Student: The target is a DUF4404 family protein from Actinomadura geliboluensis: MVENFNFHGQTTFINRPVDTVIQDFQNTHSALAGQEHLAELLRLVLSSADLPDEDKEEAANVIQGVAVDLDRAEPDQAAAKTKLEMLRTGLAQAADIAGPASTILASILGALGA

The starting antibody Fv, numbered sequentially along each chain, is: VH: QVQLQQSGADLVRPGASVKLSCTASGFTFVFGQMHWVKQRPEQGLEWIGRIDIFDGDTKYAPKFQDKATLTADTSSNTAYLQLSSLTSEDTAVYYCGRGSIIRSWGQGTTLTVSS VL: DIVMTQSQKLMSTSVGDRVSITCKASQIVNNRVAWYQQKPGQSPKPLIYLASNRNTGVPDRFTGSGSGTDFTLTINNVQSDDLADYFCLQLNSEPYTFGAGTKLELK

Folding the sequences together gives this model.
Amino acid sequence: MVENFNFHGQTTFINRPVDTVIQDFQNTHSALAGQEHLAELLRLVLSSADLPDEDKEEAANVIQGVAVDLDRAEPDQAAAKTKLEMLRTGLAQAADIAGPASTILASILGALGA
Amino acid sequence: QVQLQQSGADLVRPGASVKLSCTASGFTFVFGQMHWVKQRPEQGLEWIGRIDIFDGDTKYAPKFQDKATLTADTSSNTAYLQLSSLTSEDTAVYYCGRGSIIRSWGQGTTLTVSS
Amino acid sequence: DIVMTQSQKLMSTSVGDRVSITCKASQIVNNRVAWYQQKPGQSPKPLIYLASNRNTGVPDRFTGSGSGTDFTLTINNVQSDDLADYFCLQLNSEPYTFGAGTKLELK
Repeated sequence: MVENFNFHGQTTFINRPVDTVIQDFQNTHSALAGQEHLAELLRLVLSSADLPDEDKEEAANVIQGVAVDLDRAEPDQAAAKTKLEMLRTGLAQAADIAGPASTILASILGALGA
Repeated sequence: QVQLQQSGADLVRPGASVKLSCTASGFTFVFGQMHWVKQRPEQGLEWIGRIDIFDGDTKYAPKFQDKATLTADTSSNTAYLQLSSLTSEDTAVYYCGRGSIIRSWGQGTTLTVSS
Repeated sequence: DIVMTQSQKLMSTSVGDRVSITCKASQIVNNRVAWYQQKPGQSPKPLIYLASNRNTGVPDRFTGSGSGTDFTLTINNVQSDDLADYFCLQLNSEPYTFGAGTKLELK
């Protein structure tokens, strides 16, 4: 039994190796179509030199929230879209990742609107 | 460096209203929540409420539902706590705290309500 | 409302001791508990988040443990700088609620 499976609150991301966090995310959402785009966004956030750690933690939690919203039996696309727009607004201010993050977010939002 | 800078101490009369401010720097203001906490020596720390910065959604503790109004201005990276119909019970130090797990705190604003 | 009970209001200790400060929730709060240190005239300083994770800059002699309803902040090798008030906070269910605090003082 995995101890972190019993947590119902937010999961910490900052004090863990990035590759481990990404692996856990991909395993948890292995059936979600398009989860590799969310995983790449999560990697950009956690690897940013321009985001302070508190922003990394908050943004990572929002990305996980998108995956949870979309991975429901009845996906909550409205809630996911709101979180994605928050990420678009907030990550535009992180110079080192703003370009790649915008590209990934546009792809995810387009897939939801198509 | 993440910082929350609160407005200075205030002395007000009973029945008035006051608006306390909390200005954020060193992080992305739209991520997460801003919380407000009241502290009195004999009553300890009391959570007033929080505002979700991106969409303006608010939640208040029942005790503060008719006392406090939380707002935010994303253009100035500033969150506000408005307290109405002030009484001596509102004399306290007020803190802002950032994030879903409240890891950053402002320095506090002392409010004195004196007749 | 969830009541967070810190049963000891005052604990006397000596430099070098190990101290455990407890906090009990009236309902399950999972791991969503934080611990704060506060010295006179200062704002609360975050120590522990999500029950067991140290905030940046917090010495490793501070450890948090517990889940569900029973939580403990342990200070190993107490230093004079650790003499302060300590509060728990539950962040599981709104309204969020603080413990009443435990004051740590020198014998």

All structures and effects here are computed predictions, not measurements.

The first step is heavy-chain F31V, in CDR-H1. What does it do?

Tutor: Phe31 lies against target Asp55, Ala59, Met86, Leu87, Gly90 and Leu91, bridging two helical stretches. The mutation is predicted to be very harmful. No reliable binding mode emerges, perhaps because valine is too small to fill that space.

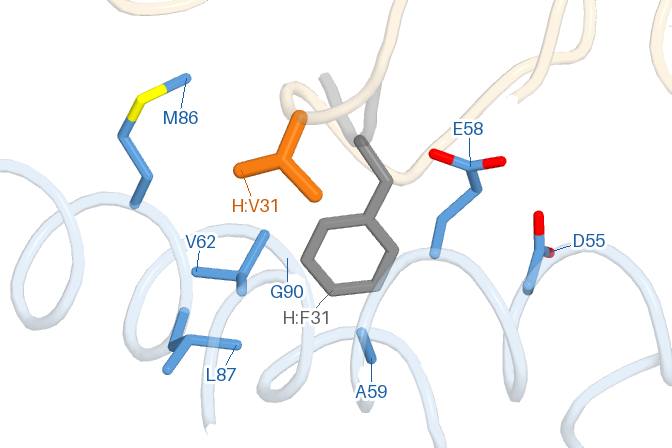
Heavy-chain F31V near target Asp55, Met86 and Leu87, with the old side chain gray, the new one orange and the target blue. Each close-up shows one of several predicted models, with close polar atoms joined by dashes; some don't hold up in repeat predictions, and the text doesn't count them.

Student: Heavy-chain Ser104, in CDR-H3, hydrogen-bonds to target Glu54. What about S104A?

Tutor: That is predicted to destabilize the complex. Alanine only grazes Glu54, the binder shifts, and heavy-chain Thr28 loses its backbone hydrogen bond to target Asp55. The hydroxyl probably helps hold the binder in position.

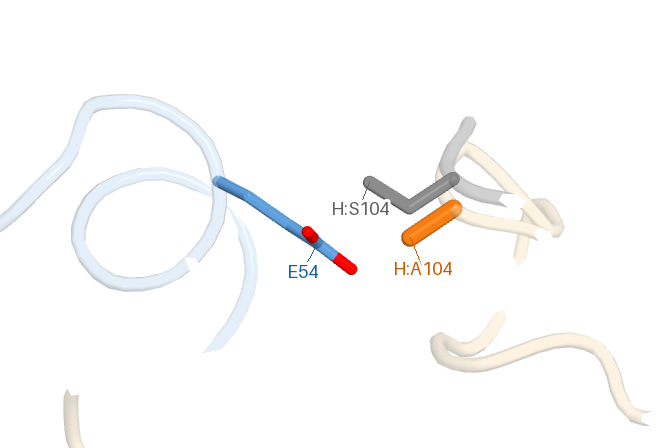
Heavy-chain S104A beside target Glu54.

Student: And heavy-chain V30A, where valine rests on target Thr89?

Tutor: It is predicted to be strongly destabilizing, leaving no dependable docked structure. Valine's branched side chain may supply nonpolar contact that a lone methyl cannot.

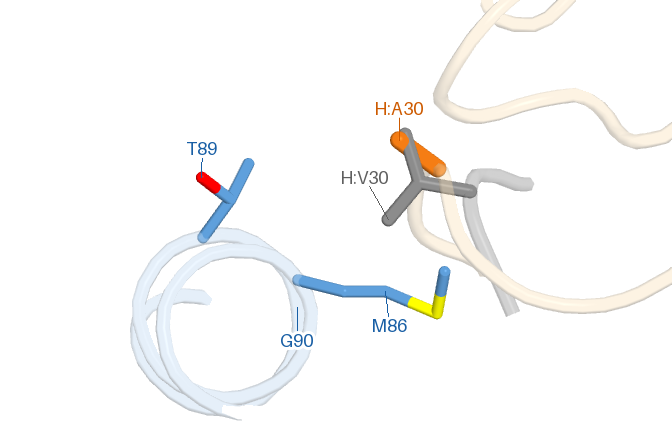
Heavy-chain V30A with target Met86, Thr89 and Gly90.

Student: Light-chain Leu50, in CDR-L2, touches target Gln10. How does L50F fare?

Tutor: It is predicted to be harmless, with no real gain. The ring reaches target Gln10, Thr11 and Thr12, so this polar loop seems to accommodate bulk without rewarding it. Leucine stays.

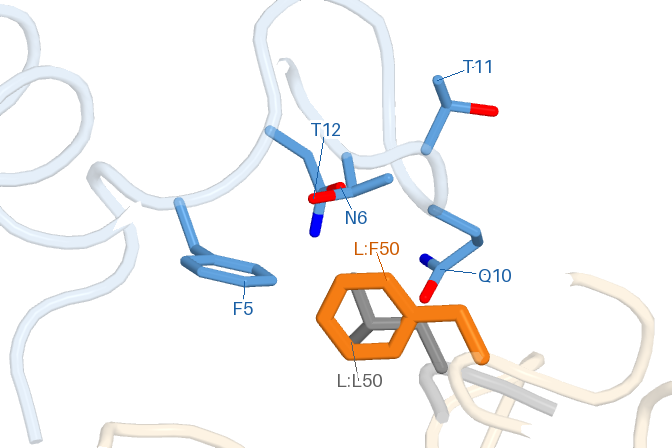
Light-chain L50F against target Gln10, Thr11 and Thr12.

Student: What if heavy-chain Phe31, between the target helices, becomes methionine, F31M?

Tutor: The prediction is severe destabilization, with no trustworthy placement on the target. Methionine is hydrophobic but flexible, so shape probably matters here as well as greasiness.

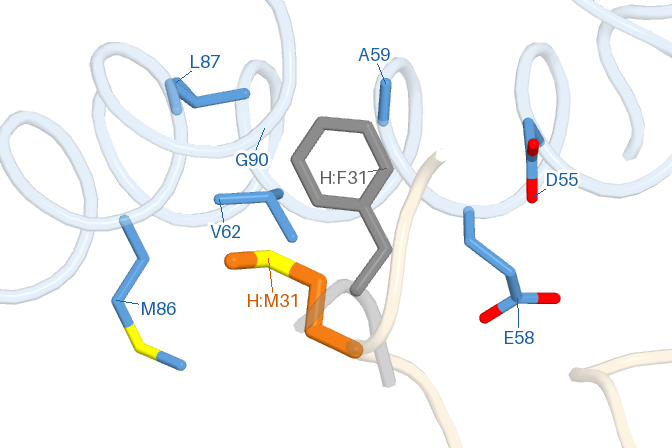
Heavy-chain F31M among target Asp55, Ala59, Met86 and Leu87.

Student: Next is heavy-chain F31V/S100G/R103E. What do the old residues touch?

Tutor: Phe31 bridges the helices, Ser100 hydrogen-bonds to target Glu58 through backbone and side chain, and Arg103 skims target Glu54 and Glu57. The set is predicted to be very harmful, and no convincing complex forms. F31V did that alone, so the others cannot be judged, though losing a hydroxyl and adding an acid near glutamates both look unfavorable.

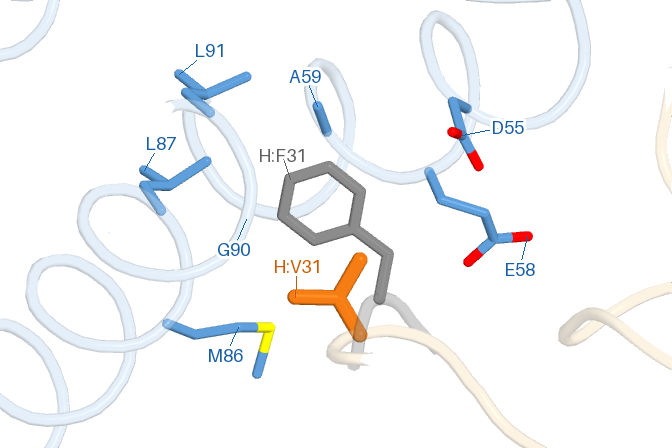
Heavy-chain F31V, overlaid on the earlier design's pose, near target Asp55, Met86 and Leu87.

Student: Heavy-chain Phe27 only brushes target Pro52 and Asp55. What comes of F27N?

Tutor: A large destabilization is predicted, with no settled binding mode. Such light contacts don't explain it; a hydrophobic residue here may support the shape of CDR-H1.

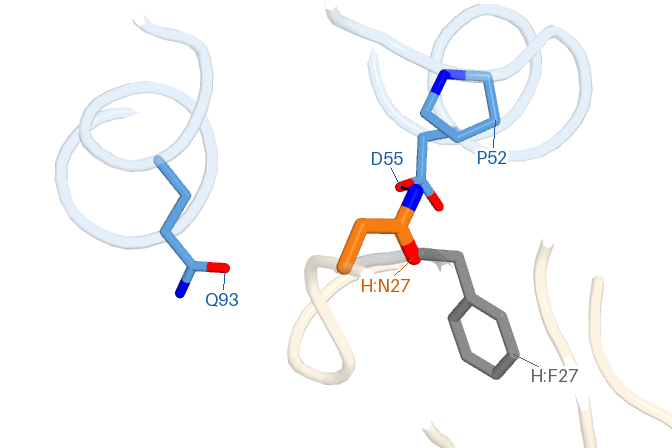
Heavy-chain F27N near target Pro52 and Asp55.

Student: And heavy-chain G26D, where glycine just grazes target Pro52?

Tutor: This is predicted to be highly harmful, again without a reliable docking. The loop may need glycine's backbone freedom, or the added charge may be unwelcome near the target's acidic helix.

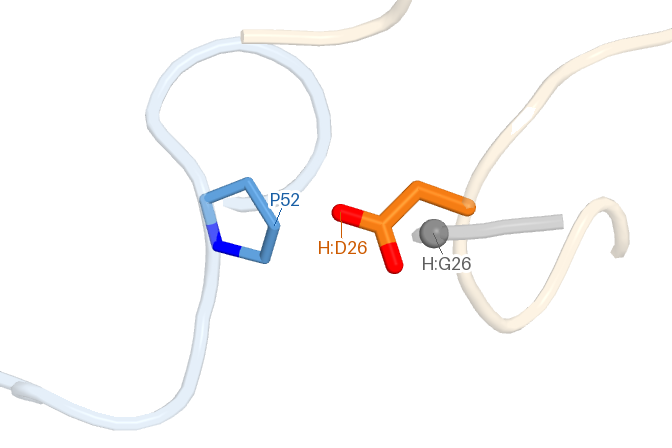
Heavy-chain G26D beside target Pro52.

Student: What about heavy-chain F27V, replacing the ring that skims target Pro52 and Asp55?

Tutor: Valine is predicted to stabilize the complex, and it enters the working design. It lightly touches target Pro52, Glu54 and Asp55, while heavy-chain Arg98 stops packing against Glu54. These contacts hardly explain the gain. Possibly a compact hydrophobe seats the loop better while keeping the nonpolar character that asparagine lacks.

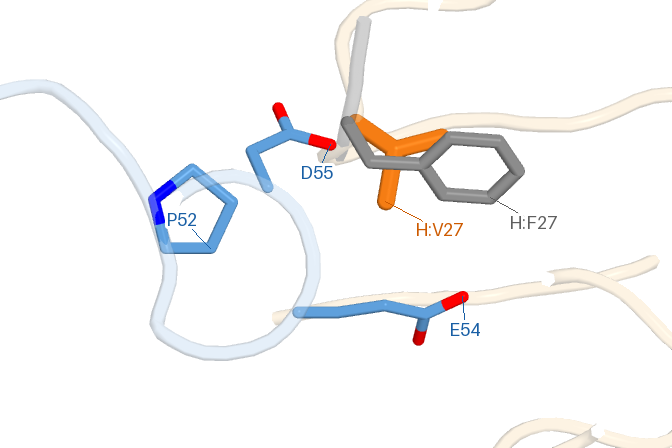
Heavy-chain F27V with target Pro52, Glu54 and Asp55.

Student: Heavy-chain Thr28 hydrogen-bonds to target Asp55 through backbone and side chain, and touches target Gly90. What does T28I do?

Tutor: It is predicted to be helpful and is carried forward. Isoleucine keeps the backbone bond and packs against target Leu51, Asp55, Gly90 and Gln93, while heavy-chain Val27 settles onto Asp55. The broader packing apparently outweighs the lost hydroxyl.

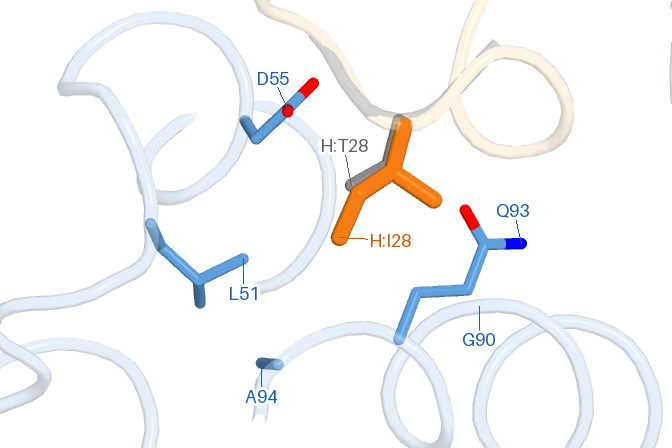
Heavy-chain T28I among target Leu51, Asp55, Gly90 and Gln93.

Student: Then comes heavy-chain V27F/I28T/I101L. Val27 and Ile28 make the contacts just described, and Ile101 has no consistent partner.

Tutor: Together these are predicted to destabilize the complex greatly. The binder moves: Phe27 touches target Pro52, Thr28 holds only target Gln93, Leu101 meets target Glu57, and heavy-chain Phe31 leaves target Asp55. Undoing two helpful mutations probably accounts for much of this, but leucine's share is unknown.

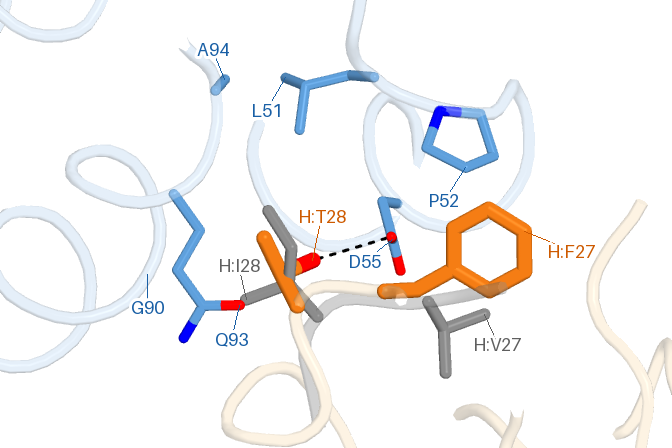
Heavy-chain I28T and V27F near target Pro52, Asp55 and Gln93.

Student: What about heavy-chain G26V/V27Q/D57Q?

Tutor: Gly26 brushes target Pro52, Val27 rests on target Asp55, and Asp57 makes no lasting contact. The combination is predicted to be very harmful. Gln27 hydrogen-bonds to the backbone of target Gln93, Val26 grazes target Asp55, and Gln57 stays clear. The binder shifts, breaking the bond from light-chain Tyr49 to target Thr12. Losing glycine at 26 and a hydrophobe at 27 echoes earlier setbacks, though neither is isolated here.

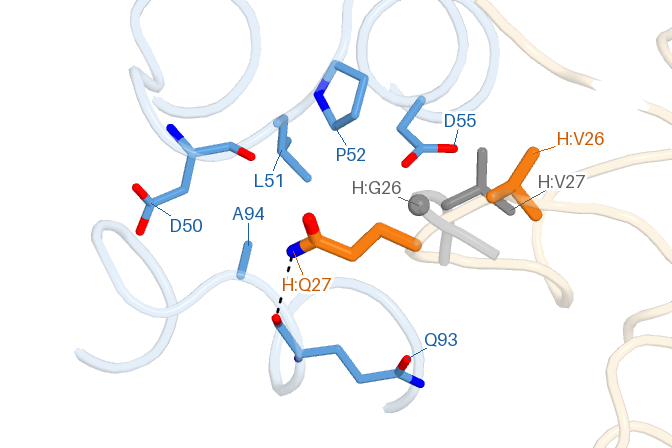
Heavy-chain V27Q and G26V near target Pro52, Asp55 and Gln93.

Student: How does heavy-chain F31I/D52N/F54Y fare?

Tutor: Phe31 still bridges the helices. In CDR-H2, Asp52 has no steady partner, and Phe54 lies on target Glu85, Met86 and Thr89. The trio is predicted to be stabilizing and becomes part of the working design.

The binder repositions, with Ile31 on target Asp55, Glu58 and Ala59, Tyr54 on target Val62, Lys83 and Met86, and Asn52 still out of contact. Heavy-chain Asp55 gains a salt bridge to target Lys83, heavy-chain Ser100 bonds to target Asn61, and heavy-chain Val30 meets target Met86. Some contacts go, including heavy-chain Arg98's salt bridge to target Glu54. The new fit may explain why isoleucine is tolerated where valine and methionine were not, but no single mutation can be credited.

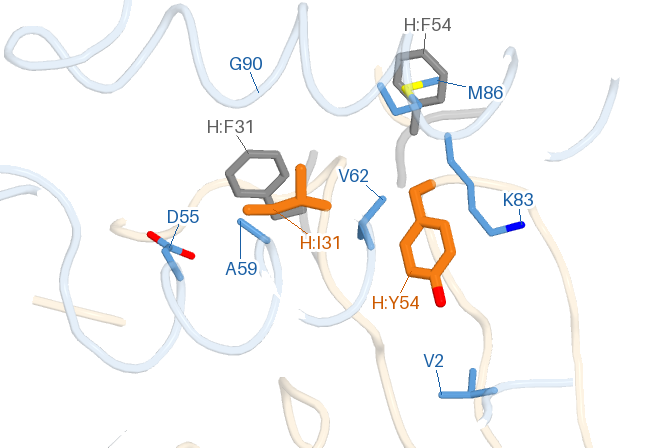
Heavy-chain F31I and F54Y with target Asp55, Ala59, Val62, Lys83 and Met86.

Student: With heavy-chain Ile31 on target Asp55, Glu58 and Ala59, what does I31K do?

Tutor: Despite those acidic neighbors, lysine is predicted to be severely harmful, and no credible bound arrangement remains. The site probably needs a well-fitting hydrophobe and cannot comfortably bury a charge.

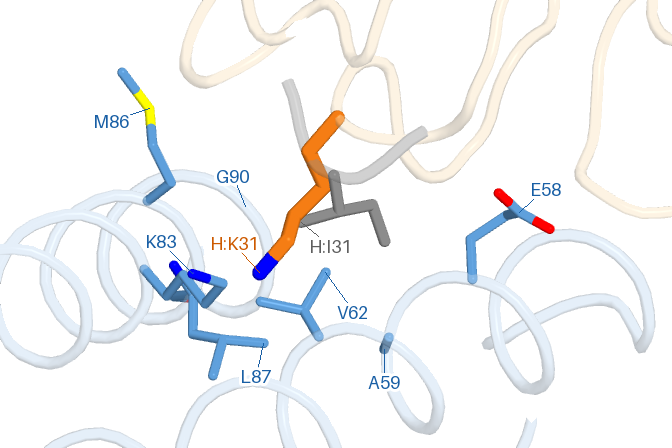
Heavy-chain I31K, overlaid on the earlier design's pose, near target Glu58, Ala59 and Met86.

Student: Heavy-chain Tyr54 covers target Val62, Lys83 and Met86. And Y54L?

Tutor: Strong destabilization is predicted. Leucine touches the same residues, but the salt bridge from heavy-chain Asp55 to target Lys83 disappears, even as heavy-chain Arg98 regains its bridge to target Glu54. A flat ring may fit this surface better and help position the neighboring charge pair.

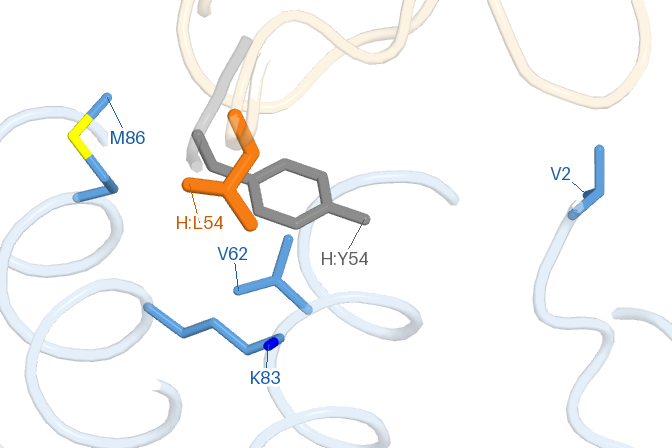
Heavy-chain Y54L against target Val62, Lys83 and Met86.

Student: Heavy-chain Ile101 lightly touches target Thr12, Ile14 and Glu58. What happens with I101Y?

Tutor: The mutation is predicted to be harmful. Tyrosine packs on target Glu57 and hydrogen-bonds to target Asn61, but the salt bridge to target Lys83 goes, as does light-chain Asn30's contact with target Thr11. Its local gains seem to cost the fit elsewhere.

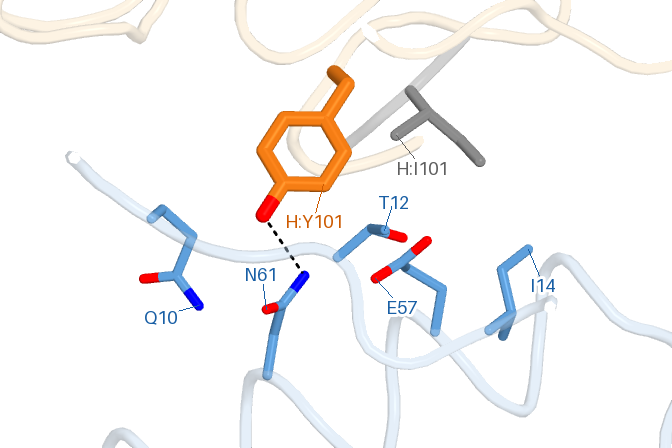
Heavy-chain I101Y near target Ile14, Glu57 and Asn61.

Student: What about heavy-chain R98I/S104D with light-chain N30M?

Tutor: Arg98 forms a salt bridge with target Asp55, Ser104 hydrogen-bonds to target Glu54, and Asn30 rests on target Thr11. Changing them together is predicted to destabilize the complex sharply. Ile98 has no stable contact, Asp104 puts negative charge beside Glu54, and Met30 merely grazes target Gly9. Lost attraction and new repulsion are plausible causes, though their shares cannot be separated.

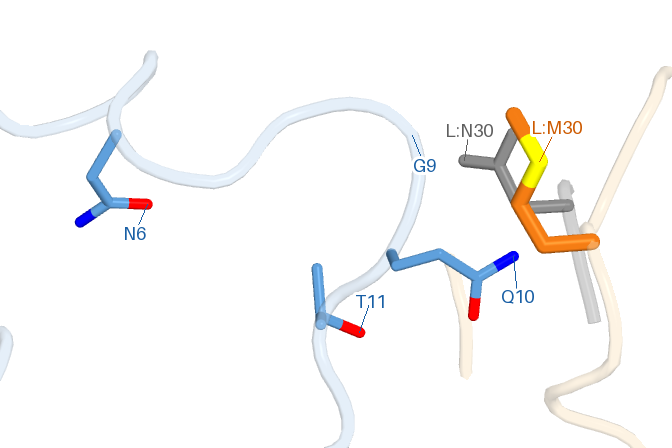
Light-chain N30M near target Gly9, Gln10 and Thr11.

Student: Heavy-chain Arg103 lies against target Glu54. How does R103F do?

Tutor: Phenylalanine is predicted to be harmful. It finds no steady partner, and although some packing appears elsewhere, light-chain Asn30 and Asn31 lose target Thr11. A long, positive side chain probably suits this acidic surface better.

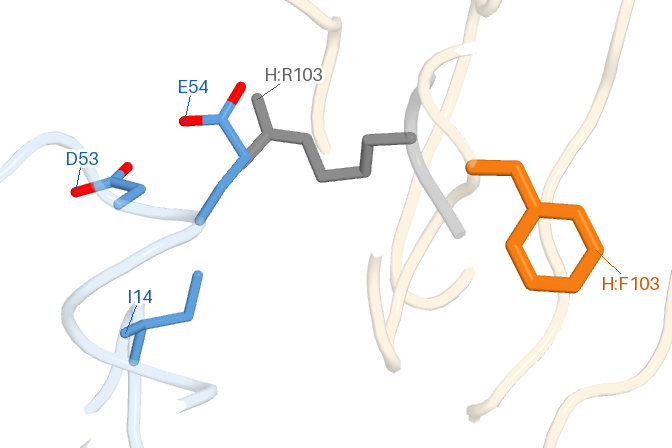
Heavy-chain R103F near target Asp53 and Glu54.

Student: Which design comes out best overall?

Tutor: The one carrying heavy-chain F27V/T28I/F31I/D52N/F54Y, with the light chain unchanged. Its modelled interface is confident, and it is predicted to form a far more stable complex than the starting design: VH: QVQLQQSGADLVRPGASVKLSCTASGVIFVIGQMHWVKQRPEQGLEWIGRINIYDGDTKYAPKFQDKATLTADTSSNTAYLQLSSLTSEDTAVYYCGRGSIIRSWGQGTTLTVSS VL: DIVMTQSQKLMSTSVGDRVSITCKASQIVNNRVAWYQQKPGQSPKPLIYLASNRNTGVPDRFTGSGSGTDFTLTINNVQSDDLADYFCLQLNSEPYTFGAGTKLELK

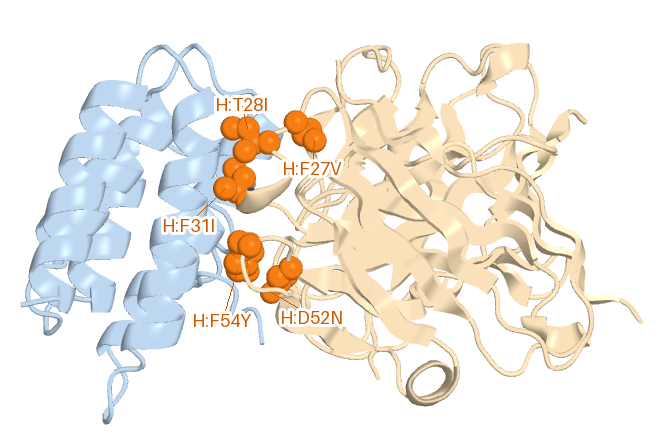
The whole final complex, with the target pale blue, the binder pale orange and side chains that differ from the start as orange spheres.

Student: So what does this target want from a binder?

Tutor: The predictions favor nonpolar packing across its helices, flanked by polar partners for its charges. On the heavy chain, that means a compact hydrophobe at 27, isoleucine at 28 against target Asp55, Gly90 and Gln93, and valine at 30 on target Met86. Position 31 needs a closely fitting hydrophobe: phenylalanine in the starting arrangement, or isoleucine alongside Asn52 and Tyr54. An aromatic ring at 54 suits target Val62, Lys83 and Met86, with heavy-chain Asp55 pairing with that lysine.

For the acidic helix, they favor keeping heavy-chain Arg98 at target Asp55, Ser100 at target Glu58 and Asn61, and Arg103 and Ser104 at target Glu54, although Arg98 and Ser100 changed only in combinations. The light chain holds target Asn4, Thr11, Thr12 and Asn15 mostly through polar residues, and extra bulk at its position 50 brings no predicted benefit.

On the heavy chain, the predictions argue against replacing Gly26, making 27 polar, shrinking 30, charging 31, removing the ring at 54, putting aromatics at 101 or 103, and probably placing acids near the target's glutamates. They favor a new contact only when the fit of the whole interface benefits.